# Side-chain changes in a minibinder against a YagK/YfjJ protein

A tyrosine on a target loop, met by successive turns of the binder's first helix, marked this site on a YagK/YfjJ domain-containing protein from Gammaproteobacteria. Nothing was measured in the lab: all structures and outcomes were computed.

Target sequence: MIKSSCINLNNQQLDINVTAKQGCYVEILEQTKSQLDAMLSHHSRVIVIRLDLHVNHYEDKNTLLSKFIRKLRKRLCRQYDLKRVGFIWVREIEKAKQQHYHLAIMLNANKVSHPANVYSLIDDIWMGWGQPKPFRPEYGYYKLTRTDTETYQEAFMRLSYMAKQRGKGYKAKQANDFSASRLKPP

Starting binder, 65 residues: NTEAERELELEHLRDHVHYASWRAARRTGSAELIAVFQEAKPLIDARVLTKEELDGLARETARLA

In silico complex, binder last:
Amino acid sequence: MIKSSCINLNNQQLDINVTAKQGCYVEILEQTKSQLDAMLSHHSRVIVIRLDLHVNHYEDKNTLLSKFIRKLRKRLCRQYDLKRVGFIWVREIEKAKQQHYHLAIMLNANKVSHPANVYSLIDDIWMGWGQPKPFRPEYGYYKLTRTDTETYQEAFMRLSYMAKQRGKGYKAKQANDFSASRLKPP
Amino acid sequence: NTEAERELELEHLRDHVHYASWRAARRTGSAELIAVFQEAKPLIDARVLTKEELDGLARETARLA
């Protein structure tokens, strides 16, 4: 758990969205950076897309979300001829009766130039399963390069919200509060 | 709307206002936008702002940027 307004990860200083009272999970920040960097190691340009998923019914596991990630990945790989999809999601509950998810998707920006069709595909799958319309925040996507450190910092600040302590732990003991892709550098 | 829906809307708005104010201050270096962010951050974190106050901060940030 980190409570300072920045973190050093692999000799890179990154500002983060931390609350003084609760802080951020270092493991989630590390996995976020690991997957962004793995994607940039494979692709000179990466698009990161942020959204929230809500459910109509509580579950103490993440079964529906896991099925969604598998289906989304298959559909994206087919539609855009992708070799890999990066992702990280976190599960949260606060005062609501149902869990919700913050999700970041990381794609080869040389093949995916606009988030609009990705959002539409996500809507089609999730709402097609009878779930509420996904929420698309403003400042919801970023086009990263290997050299544009300012855009990387802006994206990382946006994603660091997912690492906050608040709302985590309300699940089955064996279920995860978060999960990420397992992409590695070449 | 139910209480759960209002809470969710407020969380979305808190996230937006935090990020928008941080980004505007960072990109411009404006003393005015830095002050908006520095004053807003602890109030957002404490969850003491109403929807109307959060909306007002978002509009002020956009106007000054």

That tyrosine, target Y139, lay against binder H16, Y19, A20 and R23. Earlier on helix 1, binder acids faced basic target residues, while arginines near its end paired with target acids. Each step was compared with the template, meaning the best design up to that point.

## Helix 1 and the loop after helix 2

Given A4S and R27Y, at opposite ends of helix 1, the binder was predicted to bind far worse. Binder R27 had formed a salt bridge with target E154, whereas the tyrosine found no lasting partner. The serine only grazed target A96 and K97. The lost charge pair seemed the likelier cause, though neither change was tried alone.

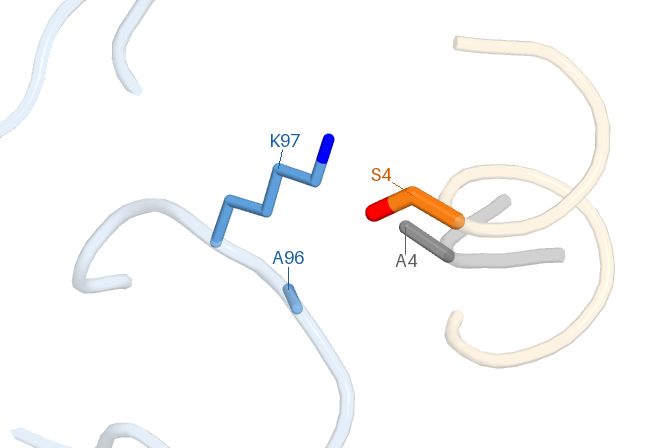
A4S near target A96 and K97, with the old side chain gray, the new one orange and target residues blue. In every panel, a dashed line is a polar contact in that particular model; the text counts only contacts that most of the models share.

As a result of R47E, in the loop after helix 2, predicted affinity held. The arginine had paired with target E94 while lying against the like-charged target R166. Glutamate paired with R166 instead, plausibly an even trade, and the template stayed as it was.

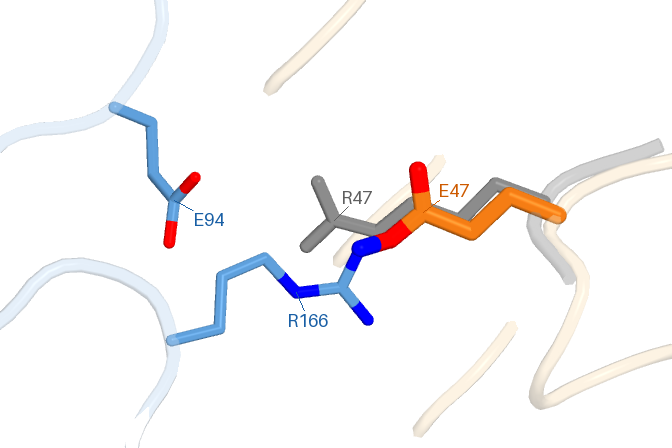
R47E with target E94 and R166.

The computed outcome of Y19R with R26M, both on helix 1, was a large loss of binding. Binder Y19 had nestled among target Y139, Y142, M157 and R158, hydrogen bonding to Y142 and the E154 backbone. Binder R26 had paired with target D15 and E150. The variant could not be placed reliably, so its contacts were unknown. Arginine probably suited the partly nonpolar pocket beside R158 poorly, and methionine had no charge to offer the acids.

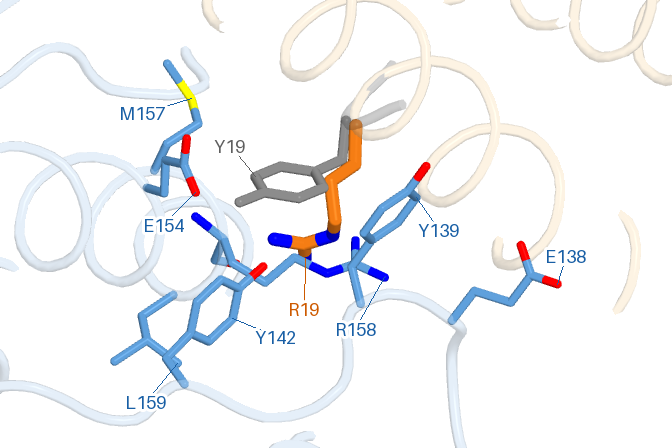
Y19R laid onto the template's pose, among target Y139, Y142, E154, M157 and R158.

The model estimated that E7Q with R47A did not appreciably change binding. Binder E7 gave up its salt bridge to target K95, and position 47 lost touch with target E94 and R166. These links appeared dispensable, or else were offset by new ones, such as binder D15 pairing with target R166. Neither change was kept.

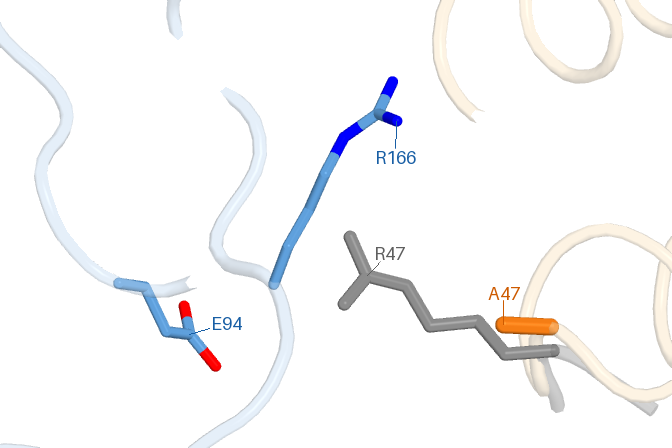
R47A beside target E94 and R166.

## The Y139 loop and the target's N-terminus

With A20L on helix 1 and Q38N on helix 2, predicted binding went up, and both entered the template. Leucine rested on target Y139 as alanine had, with more nonpolar surface to offer the ring. Binder Q38 had lacked a stable contact, but the shorter asparagine lay against target K3 and hydrogen bonded to the backbone of M1 and K3. Either change could have supplied the gain.

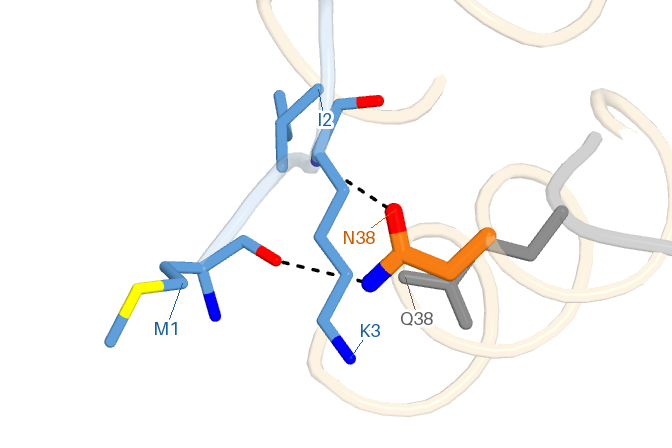
Q38N with target M1, I2 and K3.

Once given D15Y and L20Y, the binder was expected to bind far worse. In the template, binder D15 touched target Y161 and formed a salt bridge with K164. Its replacement lay against target R158 and Y161 and hydrogen bonded to the R158 backbone, while binder Y20 stayed on target Y139. Losing an acid in this basic patch may have been costly, as may the added bulk at either position.

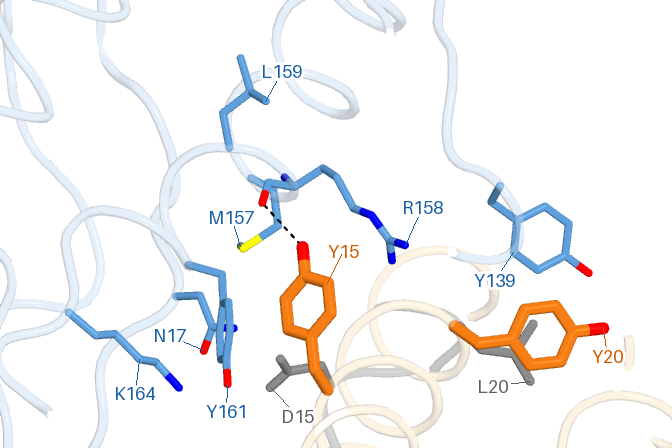
D15Y and L20Y among target Y139, R158, Y161 and K164.

Following R26H and F37Y, modelled affinity decreased. Histidine made a hydrogen bond to target E150 in place of arginine's salt bridges to target D15 and E150. On helix 2, binder F37 had leaned on target I2, a contact the more polar tyrosine did not maintain. Both losses were plausible contributors.

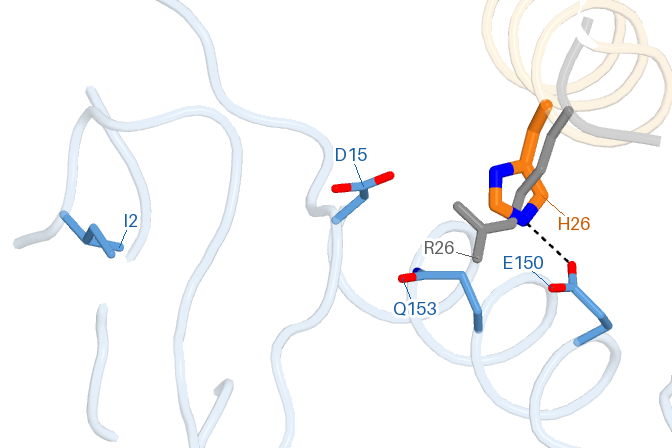
R26H near target D15, E150 and Q153.

The predicted outcome of A4G alone was a gain in binding, and the glycine was carried forward. Neither residue at this position had a consistent target contact. Far along the chain, binder K41 gained a hydrogen bond to target S5, but the local contacts did not explain the improvement.

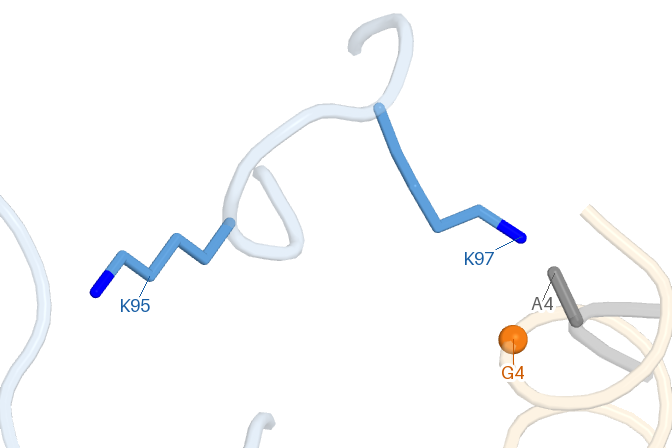
A4G near target K95 and K97.

By the model's estimate, D15E with L20A left binding about the same, so the template stood. The longer acid kept its contacts with target R158 and Y161, lost a hydrogen bond to N17, and reached R50 at the price of approaching the acidic D52. Alanine only brushed target Y139. A benefit from one change could have masked a cost from the other.

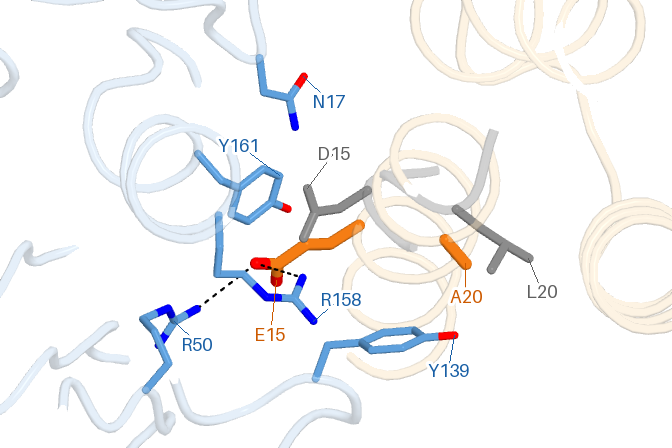
D15E and L20A with target N17, R50, Y139, R158 and Y161.

## Along the target helix from E150 to Y161

When H18D and F37Y were made together, computed binding went down. Binder H18 had rested against target N17 and M157, whereas aspartate only hydrogen bonded to N17. Position 37 left target I2 and S4 for a glancing contact with M157, and the binder shifted its pose. Both variants carrying F37Y had thus lost its I2 contact and fared worse, although neither isolated that change.

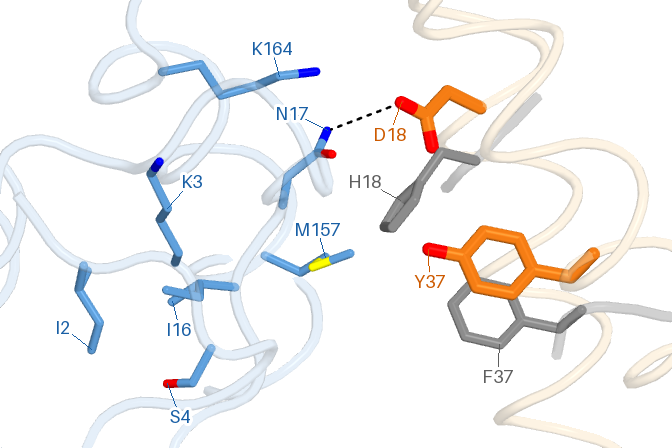
H18D and F37Y among target I2, S4, N17 and M157.

Given R23I and F37L, the binder was predicted to bind less well. Isoleucine still touched target Y139 and E154 but could not reproduce arginine's salt bridge to E154. Leucine, though nonpolar, did not hold target I2 and S4 as phenylalanine had. The result could have reflected the missing charge, the missing ring or both.

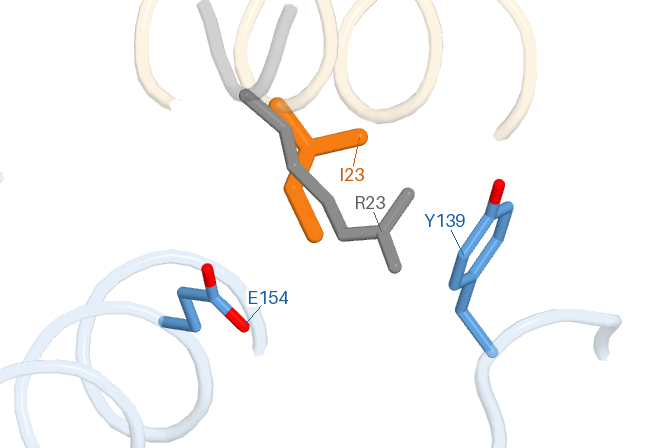
R23I against target Y139 and E154.

As a result of D15E and L57Y, expected affinity increased, and this variant became the template. Binder E15 retained the salt bridge to target R158 and the contact with Y161, while binder E11 newly settled against target Y161 and K164. Binder position 57, on helix 3, had no regular target contact before or after. D15E may have helped now that L20 was retained, but an indirect effect of Y57 could not be excluded.

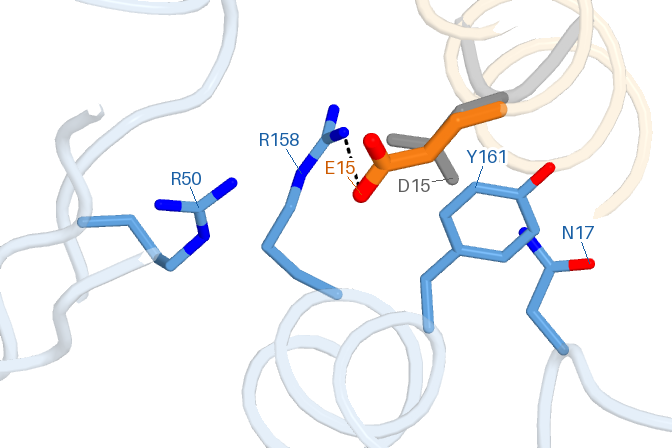
D15E with target N17, R50, R158 and Y161.

The modelled outcome of L20M was no real change in binding. Methionine lay on target Y139 just as leucine had, suggesting that the ring accepted either medium-sized nonpolar side chain. Leucine remained in the template.

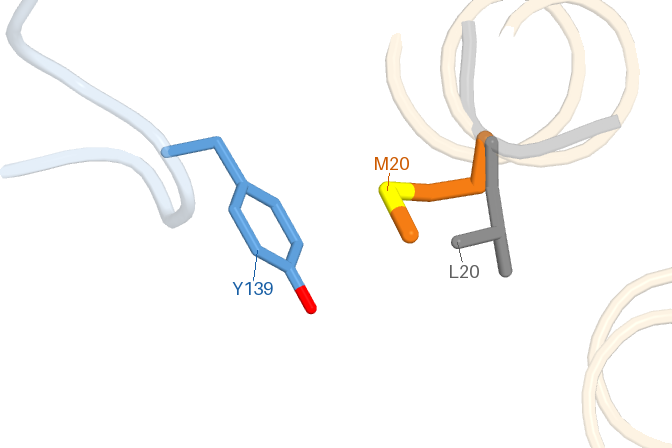
L20M beside target Y139.

The model estimated that H16D with R26N greatly diminished binding. Binder H16 had spanned target E138 and Y139. Aspartate gained a salt bridge to target R158, but left Y139 and set a negative charge against E138. The short, neutral asparagine merely skimmed target I2, giving up arginine's pairing with target D15 and E150. Every replacement of binder R26 had accompanied a decline, always alongside another change.

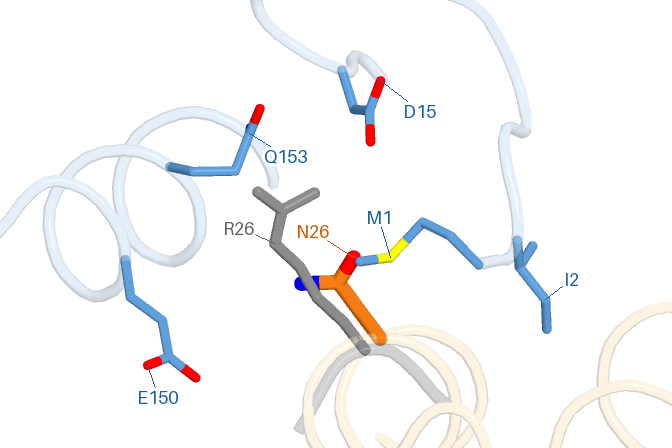
R26N near target I2, D15, E150 and Q153.

## The flanks at target R166 and I2

With E11F alone, predicted binding went down. Despite lying near the acidic target E94, binder E11 had hydrogen bonded to target Y161 and formed a salt bridge with R166. Phenylalanine touched target H102, Y161 and R166 but could make neither polar link, and binder E7 also lost its pairing with R166. Ring packing apparently could not replace this charged network.

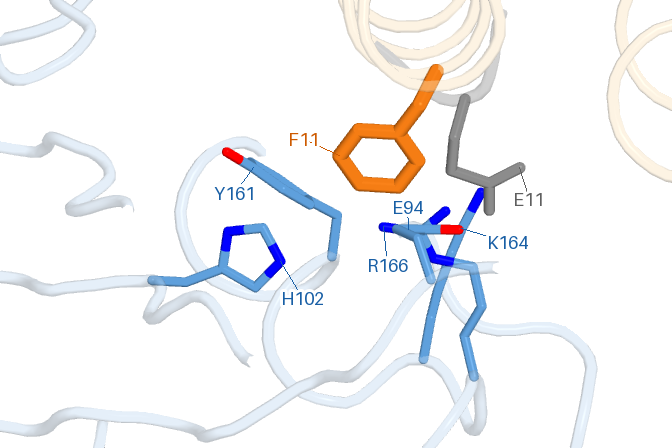
E11F among target E94, H102, Y161, K164 and R166.

On receiving L20A and R47E, the binder was expected to bind worse. Alanine still reached target Y139, with less surface to offer. Position 47 exchanged a hydrogen bond to target Y161 for a salt bridge to R166, while binder E7 and E11 lost their respective bonds to target R166 and Y161. R47E had been neutral on the starting design, which pointed toward L20A, though competition among binder acids for R166 was also possible.

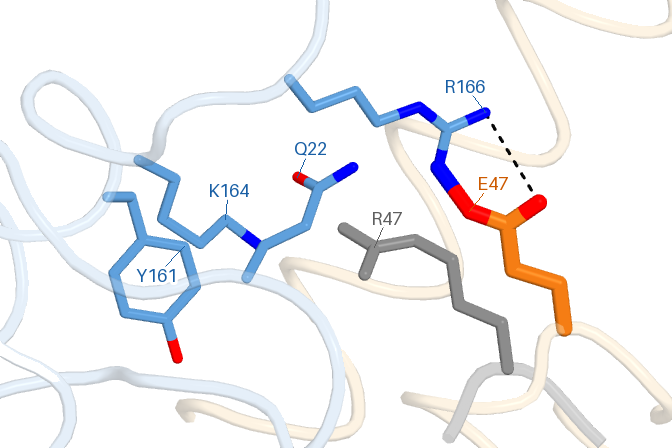
R47E with target Q22, Y161, K164 and R166.

After the single change I34Y, on helix 2, computed affinity decreased. Isoleucine had made a nonpolar contact with target I2, and the larger, more polar tyrosine found no lasting partner. Binder E7 and E11 also lost their salt bridges to target R166, so a poor local fit may have disturbed distant contacts.

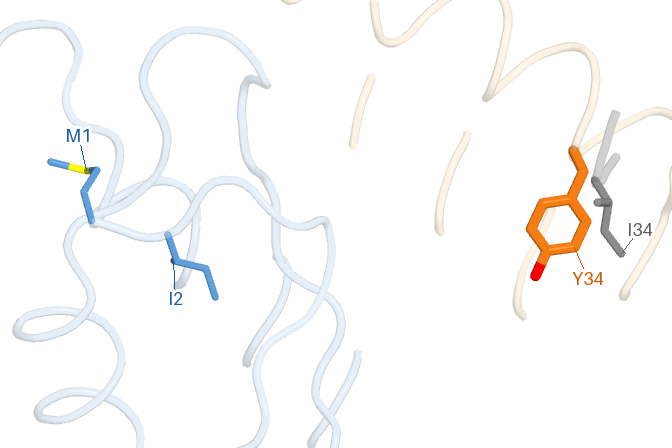
I34Y near target M1 and I2.

## The interface as a whole

The best design carried A4G, D15E, A20L, Q38N and L57Y. It was predicted to bind far better than the start, with a confidently modelled interface.

Final binder: NTEGERELELEHLREHVHYLSWRAARRTGSAELIAVFNEAKPLIDARVLTKEELDGYARETARLA

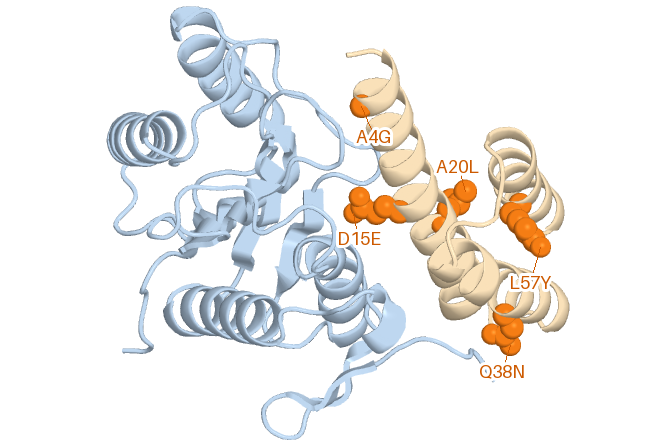
The final complex, with the target pale blue, the binder pale orange and side chains that differ from the start as orange spheres.

The predictions favored a first helix with an aromatic and nonpolar middle. Binder Y19 sat among target Y139, Y142, M157 and R158, with binder H16, H18 and W22 around it and leucine or methionine at 20 covering target Y139. Complementary charges flanked this middle: acids at binder 11 and 15 for target R166 and R158, and arginines at binder 23, 26 and 27 facing target D15, E150 and E154. On helix 2, the favored designs set binder I34 and F37 against target I2, with binder N38 bonding to the neighboring target backbone. Glycine was preferred to alanine at binder 4 for no evident reason, while binder 7 and 47 tolerated change in the starting design.

The predictions most directly disfavored phenylalanine at binder 11 and tyrosine at 34. On the weaker evidence of paired changes, they also argued against replacing binder Y19 or F37, turning H16 or H18 into aspartate, placing tyrosines at both 15 and 20, or removing the arginines that faced the target's acidic patch.